Q: The target is RNA polymerase subunit sigma-70 from Lachnospiraceae, possibly just one domain of it: MTTNLTKEILIQYAELQEEVKDTRKKIESLENQITRMEEEGAVIDCVKGGAGGIQNFKVTGFPYPKYSRTKSLLYSRKSILETLELESLETINAAEEFIASLADARMRRLLNLKYIEDLSWIQVARRMGGKATPDSVRMEVKRYFDK

The starting design is an 88-residue minibinder: MSRRLRLILQVFKRYAKEFLESIDSSKASESDQEIVDFYKSTVKFIDKVLDDDDDDDDDEENDEKIEKFLKNYQKEVEKLNKENKKSQ

A model of the two together, with the target as the first chain:
């Protein structure tokens, strides 16, 4: 019972970190889209620059219908990201406290690499070195929680 | 209202204000105006909820209002996401 609850905290933290990463990628994609739209607007304005008035309209009131939707989506996802980061701070404290309570230094390191740093089993095995393989470290952790 | 929930509302308000400052509402299309109105109503709602928290009269009612707001906010984000995907 207690072991299942503590493993759940580690899983929850790792899942939350994946959601944070996914949200950051979506934000980066939206920022790139916005930058491209603004660069296209600036190029059009430079070609028409002698007229003047159209340039001001396109700089301040961007004419593409997609621009306002993309910006809205960007700011909405930034709001969601900061909310996830607040939840992550609470969850990481519980996860780190559990790992720190373990007497086995090797298990502390394995769990930190897998669940706090959110590495794949291949990456964990590489970091552990020696004879470690992805399957061996995964089974080591499995056996620990099955006890 | 919890401190965490207050912080969340302040984050939503900040980004809503940043959006509103980034767009010229006097030149907005009718479709853009709906988005502008959504963010204006978001700021107005959050301001009212934060003001009511000082009174402390009915935390349970405020929690229901906040939950309803967050559900509606999520629906609007999903609507925008679907419209954005239709373009490409």
């Amino acid at each position: 019972m207690t072991t299942n609850l503590t493993k759940e905290i580690l899983i929850q933290y790792a899942e939350l970190q994946e959601e944070v990463k996914d949200t950051r990628k979506k934000i980066e994609s939206l920022e790139n889209q916005i930058t491209r739209m603004e660069e296209e607007g600036a190029v059009i304005d430079c070609v028409k620059g002698g007229a003047g008035g159209i340039q001001n309209f396109k700089v301040t009131g961007f004419p593409y219908p997609k621009y306002s939707r993309t910006k809205s989506l960007l700011y909405s996802r930034k709001s969601i990201l900061e909310t996830l980061e607040l939840e992550s701070l609470e969850t990481i404290n519980a996860a780190e406290e559990f790992i720190a309570s373990l007497a086995d230094a090797r298990m502390r390191r394995l769990l930190n690499l897998k669940y706090i740093e959110d590495l794949s089993w291949i990456q964990v095995a590489r970091r552990m070195g020696g004879k470690a393989t992805p399957d061996s470290v995964r089974m080591e952790v499995k056996r620990y929680f099955d006890k | 209202m919890s401190r965490r929930l207050r912080l969340i509302l302040q984050v939503f308000k900040r980004y809503a204000k940043e959006f509103l400052e980034s767009i010229d509402s006097s030149k907005a299309s009718e479709s853009d105006q709906e988005i502008v109105d959504f963010y204006k109503s978001t700021v107005k709602f959050i301001d009212k909820v934060l003001d009511d928290d000082d009174d402390d009269d009915d935390d349970e009612e405020n929690d229901e209002k906040i939950e309803k707001f967050l559900k509606n906010y999520q629906k609007e984000v999903e609507k925008l996401n679907k419209e954005n995907k239709k373009s490409q």

Where do they meet?

A: Three binder helices lie against a helical stretch of the target, from Lys66 to Glu90, where small serines sit among charged and greasy side chains. All structures and outcomes here are computed, and none has been confirmed by experiment. Each design mutates the parent, meaning the best binder so far, and is compared with it.

Q: Binder Phe19 rests on target Lys71, Ser72 and Tyr75, and Val77 on target Ser76. Do Phe19 to Leu and Val77 to Ala disrupt association?

A: Yes, association is predicted to suffer, so the parent stays. Leu19 keeps the same neighbours, but Ala77 hardly reaches Ser76, which also loses its hydrogen bonds from binder Tyr39 and Tyr73. The smaller side chains may fill the interface less well.

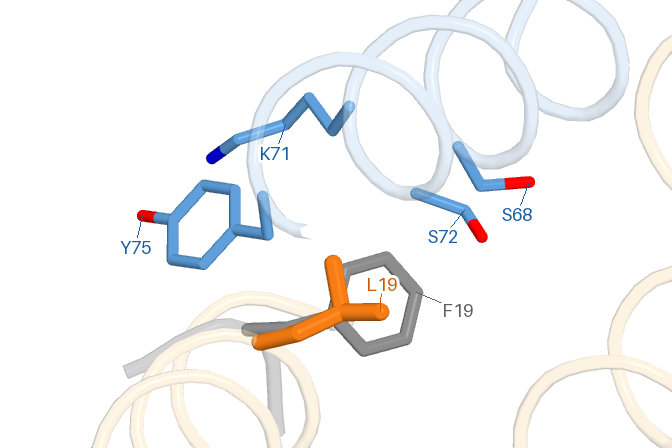
Phe19 to Leu near target Lys71, Ser72 and Tyr75, with the old side chain gray, the new one orange and target residues blue. The close-ups each come from a single predicted structure, whose polar contacts are dashed; the text counts only contacts that most of the models share.

Q: Binder Glu18 touches target Tyr75, and Glu83 forms a salt bridge with target Arg69. Glu18 to Val with Glu83 to Phe would impair recognition. True?

A: True, predicted recognition is severely impaired. No reliable bound arrangement emerges, so contacts cannot explain the loss.

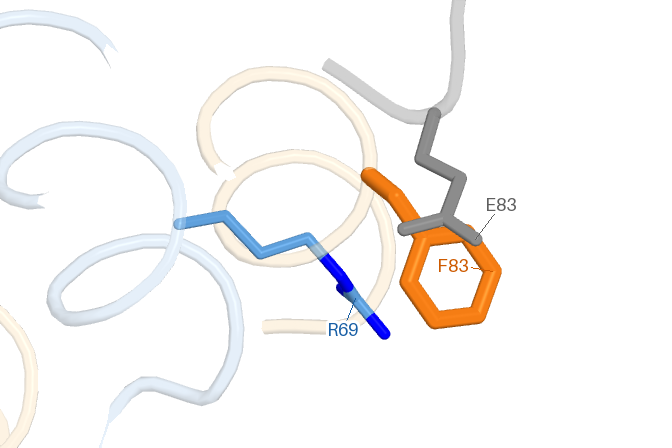
Glu83 to Phe, overlaid on the parent's pose, near target Arg69.

Q: Binder Arg14 pairs with target Glu82, and Asp32 hydrogen-bonds to target Ser68. With Arg14 to Asn and Asp32 to Gln, would the binder lose grip?

A: Yes, its modelled grip loosens sharply, and its placement becomes uncertain. Both mutations remove a charge and alter reach, so either could be responsible.

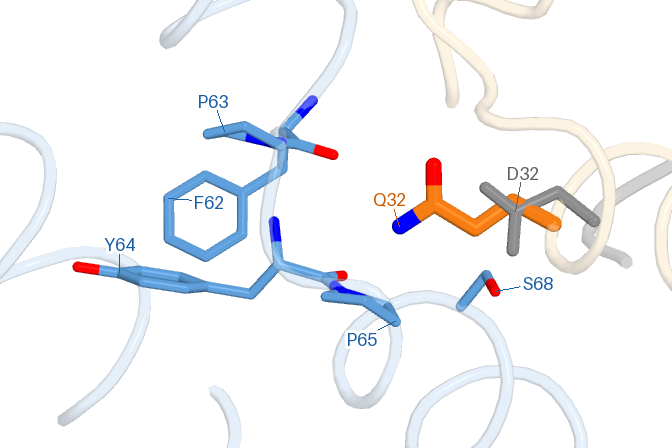
Asp32 to Gln, overlaid on the parent's pose, near target Tyr64, Pro65 and Ser68.

Q: Binder Tyr15 lies against target Tyr75, Lys78, Ser79 and Glu82, hydrogen-bonding to the last, while Glu18 touches Tyr75. Do Tyr15 to Glu and Glu18 to Trp make the binder less sticky?

A: Yes, far less sticky in the prediction, with no dependable pose. Glu15 might repel target Glu82, though the bulky tryptophan could also be to blame.

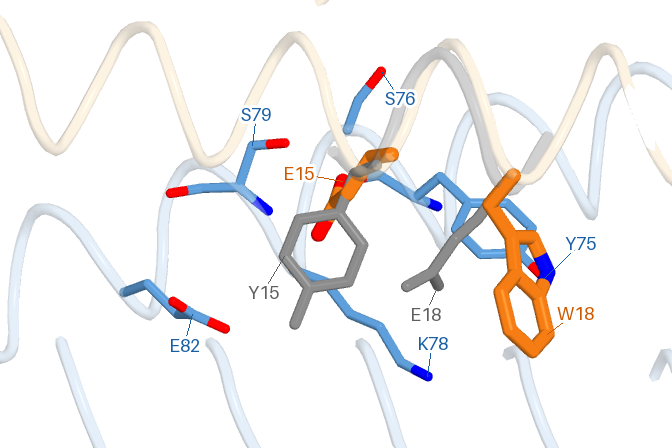
Tyr15 to Glu and Glu18 to Trp, overlaid on the parent's pose, near target Tyr75, Lys78, Ser79 and Glu82.

Q: Binder Val11 and Phe12 both contact target Ser79, and Val11 also meets Glu82. Do Val11 to Lys and Phe12 to Leu disrupt association?

A: Yes, computed association is badly disrupted, and the binder finds no convincing position. Lysine may be too long and charged for valine's spot, and leucine may fit less well than a ring.

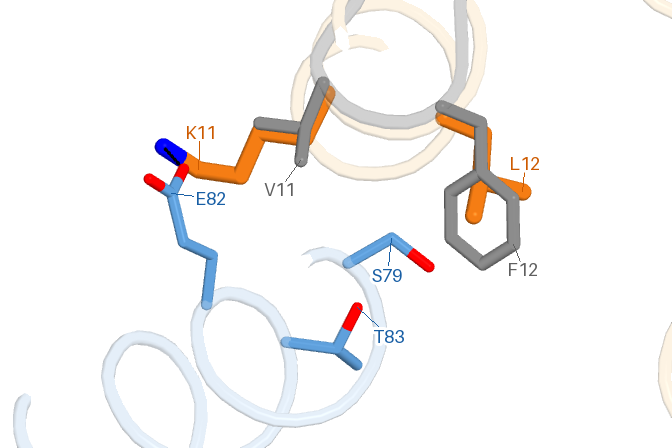
Val11 to Lys and Phe12 to Leu near target Ser79, Glu82 and Thr83.

Q: Binder Ser31 grazes target Arg69, and Asn84 hydrogen-bonds to target Thr70. Ser31 to Glu with Asn84 to Gln would impair recognition. True?

A: Not true; predicted recognition stays about steady, and the parent is kept. Gln84 bonds to target Gln33 and Thr70 and touches Leu73. Glu31 pairs with Arg69 while binder Glu83 lets go of it, perhaps an even trade.

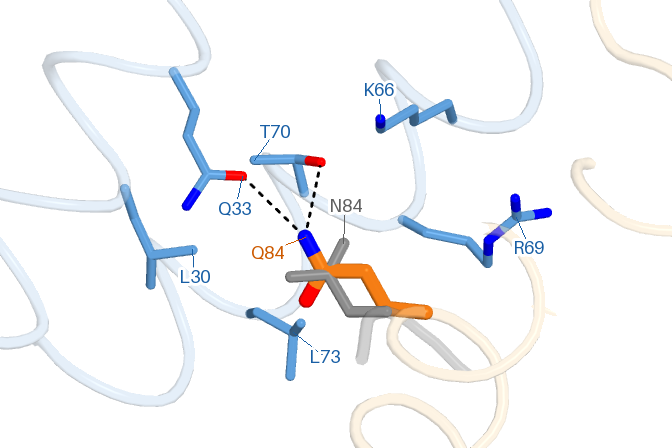
Asn84 to Gln near target Gln33, Thr70 and Leu73.

Q: Binder Glu18 touches target Tyr75, and Ile23, in a loop, touches target Ser68. Would Glu18 to Asp and Ile23 to Leu cost any grip?

A: No, the expected grip is much the same. Asp18 still meets Tyr75, and Leu23 shifts to target Tyr64. Both mutations preserve side-chain character, which probably makes them tolerable.

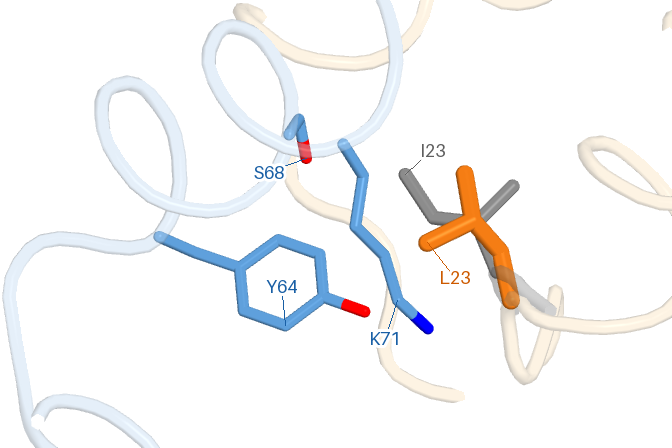
Ile23 to Leu near target Tyr64, Ser68 and Lys71.

Q: Binder Phe12 sits on target Ser79, and Ile35 on target Arg69. Do Phe12 to Leu and Ile35 to Thr make the binder less sticky?

A: Yes, it is predicted to be much less sticky. Leu12 only brushes Ser79, and Thr35 leaves Arg69 and scarcely meets target Ser72. Thinner packing in both places is a likely cause.

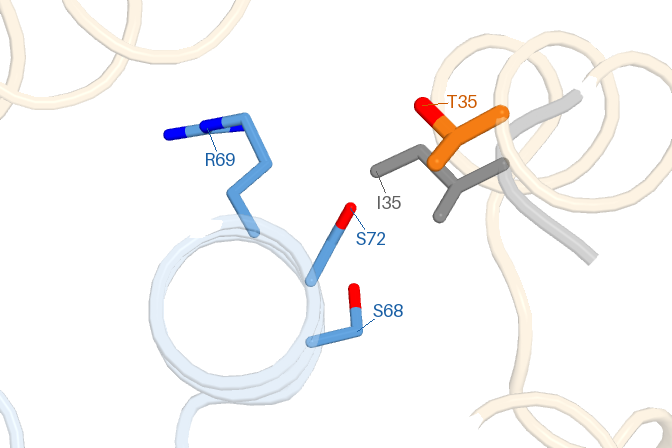
Ile35 to Thr near target Ser68, Arg69 and Ser72.

Q: Binder Arg4 touches target Glu87 and pairs with Glu90, while Ile23 touches target Ser68. Do Arg4 to Lys and Ile23 to Lys disrupt association?

A: No, modelled association is essentially unaffected. Lys4 keeps the salt bridge to Glu90, and Lys23 hydrogen-bonds to Ser68, which may offset minor losses elsewhere.

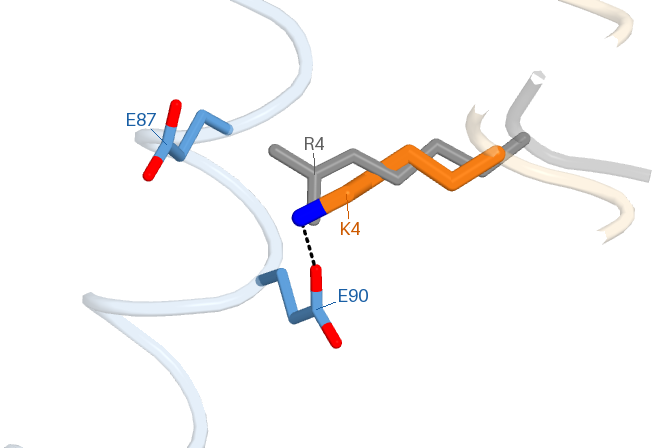
Arg4 to Lys near target Glu87 and Glu90.

Q: Binder Asp32 bonds to target Ser68, and Asn81 touches target Leu73 and bonds to Arg77. Asp32 to Gln with Asn81 to Trp would impair recognition. True?

A: True, predicted recognition falls steeply, leaving no trustworthy pose. Tryptophan may crowd the site. Gln32 has now appeared in two large losses, though never alone.

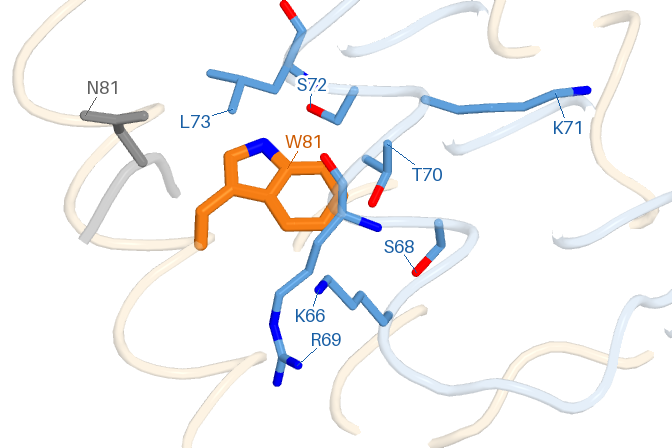
Asn81 to Trp, overlaid on the parent's pose, near target Arg69, Ser72 and Leu73.

Q: Binder Phe12 contacts target Ser79, and Asn81 contacts target Leu73 and Arg77. With Phe12 to Asn and Asn81 to Glu, would the binder lose grip?

A: Yes, its computed grip loosens. Asn12 hydrogen-bonds to Ser79 and Glu81 forms a salt bridge with Arg77, but binder Val11 slips off Ser79. The new polar links may not repay the loss of the ring's packing.

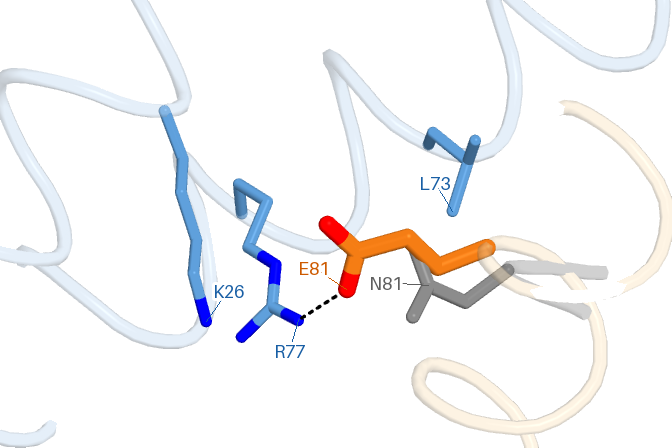
Asn81 to Glu near target Leu73 and Arg77.

Q: Binder Lys27, in the loop, has no lasting target contact, and Asn84 bonds to target Thr70. Do Lys27 to Leu and Asn84 to Leu make the binder less sticky?

A: No, it is predicted to be stickier, and this design becomes the parent. Leu27 reaches target Phe57, Lys58 and Tyr64, while Leu84 lies against Arg69 and Leu73. Binder Asp32 also gains a salt bridge to Arg69. Burying more greasy surface plausibly outweighs the lost hydrogen bonds, including those from binder Tyr39 and Tyr73 to target Ser76, though neither leucine can be credited alone.

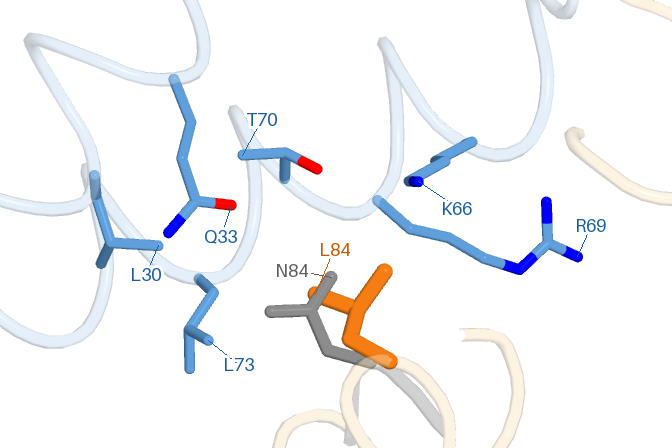
Asn84 to Leu near target Arg69, Thr70 and Leu73.

Q: In this parent, binder Arg4 pairs with target Glu90, and Phe12 rests on target Ser79. Do Arg4 to Leu and Phe12 to His disrupt association?

A: No, predicted association is promoted, and both mutations join the parent. Leu4 gives up the salt bridge and settles against target Leu86 and Glu90. His12 hydrogen-bonds to Ser79 and packs against it and Thr83, and the tyrosine bonds to target Ser76 return. Histidine offers both a ring and polarity, which may suit these hydroxyl-bearing neighbours better than leucine or asparagine, but the gain could equally come from Leu4.

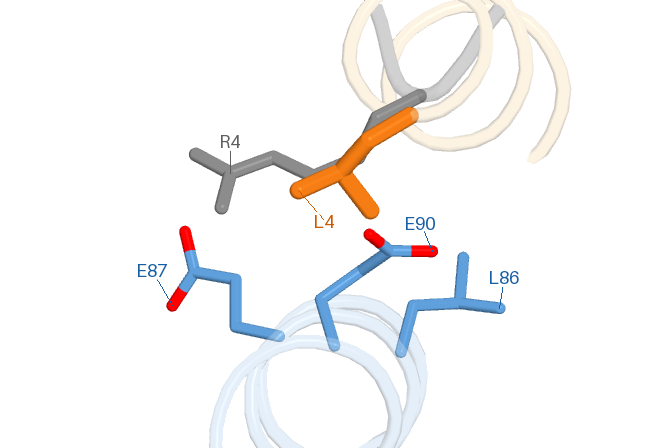
Arg4 to Leu near target Leu86, Glu87 and Glu90.

Q: Binder Val77 now touches target Ser76 and Ile80, while Glu83 has no regular partner. Val77 to Ile with Glu83 to Leu would impair recognition. True?

A: Not true; modelled recognition holds roughly steady, so the parent stands. Ile77 keeps valine's contacts and Leu83 only skims target Arg69, so little seems to be added.

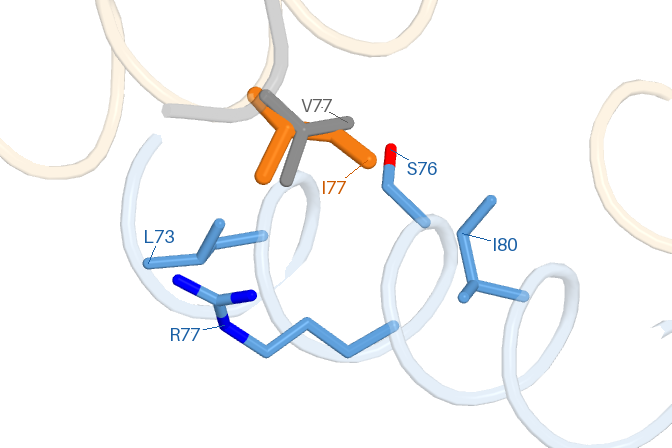
Val77 to Ile near target Ser76 and Ile80.

Q: Binder Tyr15 contacts target Lys78, Ser79 and Glu82, and Leu80 contacts target Arg69, Ser72 and Leu73. Would Tyr15 to Asn and Leu80 to Val loosen the grip?

A: No, the predicted grip barely changes. Asn15 hydrogen-bonds to Ser79 and Glu82, perhaps compensating as binder His12 loses its bond to Ser79. Val80 keeps Arg69 and Leu73 but misses Ser72.

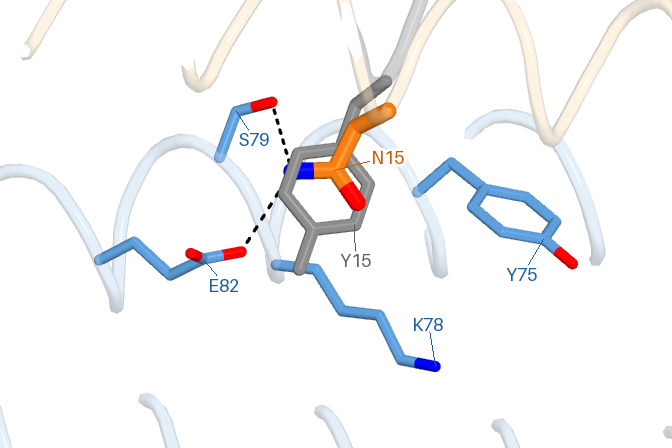
Tyr15 to Asn near target Tyr75, Lys78, Ser79 and Glu82.

Q: With binder Tyr15 against target Lys78, Ser79 and Glu82, and Val77 against target Ser76 and Ile80, do Tyr15 to Asn and Val77 to Ile reduce stickiness?

A: No, it is expected to be about equally sticky. Asn15 again takes over the bond to Ser79 from binder His12, and Ile77 matches valine's contacts. Position 15 seems to manage without a ring if it can still donate a hydrogen bond to Glu82.

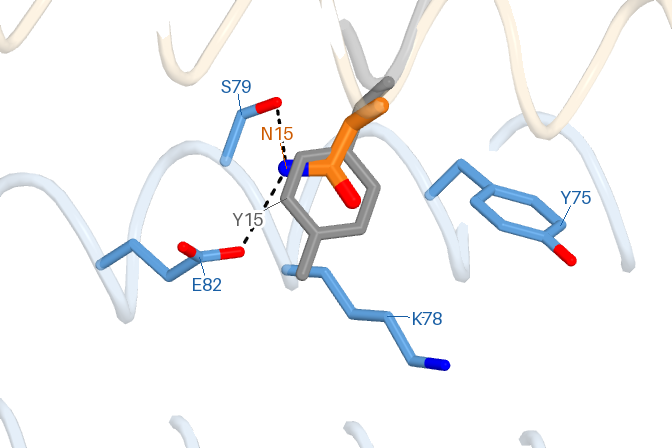
Tyr15 to Asn near target Lys78, Ser79 and Glu82.

Q: Binder Tyr39 hydrogen-bonds to target Ser72 and Ser76, and Val77 touches target Ser76 and Ile80. Do Tyr39 to Asn and Val77 to Ile disrupt association?

A: No, computed association is largely unaffected, and the parent stays. Asn39 retains a bond to Ser72, and Ile77 touches only Ser76. New packing by binder His12, Tyr15 and Phe19 may make up the difference.

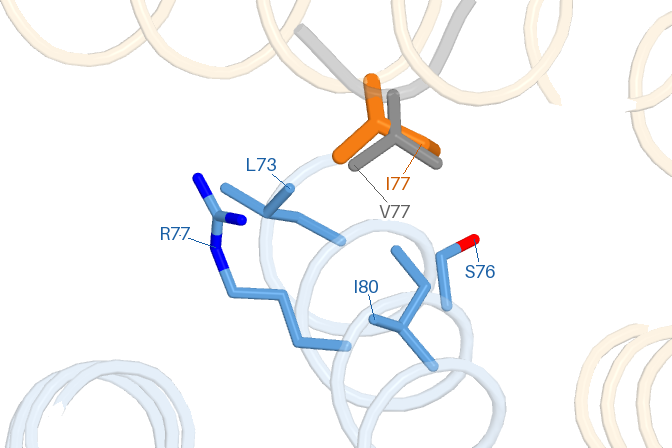
Val77 to Ile near target Ser76 and Ile80.

Q: Which design is best overall?

A: The one carrying Arg4 to Leu, Phe12 to His, Lys27 to Leu and Asn84 to Leu. It has a confidently modelled interface and is predicted to bind better than the start: MSRLLRLILQVHKRYAKEFLESIDSSLASESDQEIVDFYKSTVKFIDKVLDDDDDDDDDEENDEKIEKFLKNYQKEVEKLNKELKKSQ

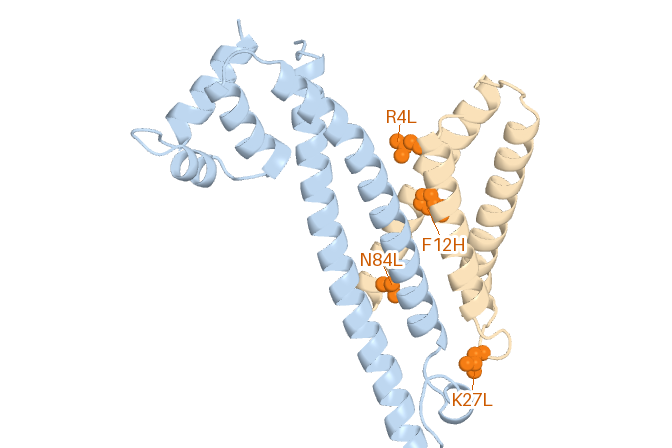
The final complex, with the target pale blue, the binder pale orange and side chains that differ from the start as orange spheres.

Q: What does this target want from a binder?

A: The predictions favor greasy side chains around a polar centre: leucine at binder position 4 against target Leu86, at 27 against Phe57 and Tyr64, and at 84 against Arg69 and Leu73. They favor a ring at 12, with histidine able to bond to target Ser79, and hydrogen-bond donors, tyrosine or asparagine, at 15 and 39, facing target Glu82 and Ser72. They also support keeping the packing from binder Val11, Phe19, Ile35 and a valine or isoleucine at 77, along with Arg14 opposite target Glu82 and Asp32 beside target Ser68 and Arg69.

Mutations always came in pairs, so individual blame is uncertain. The predictions most consistently disfavor leucine at 12 and glutamine at 32. They also argue for caution with a charge at 11, an acid at 15, bulky aromatics at 18, 81 or 83, and smaller side chains at 19, 35 or 77.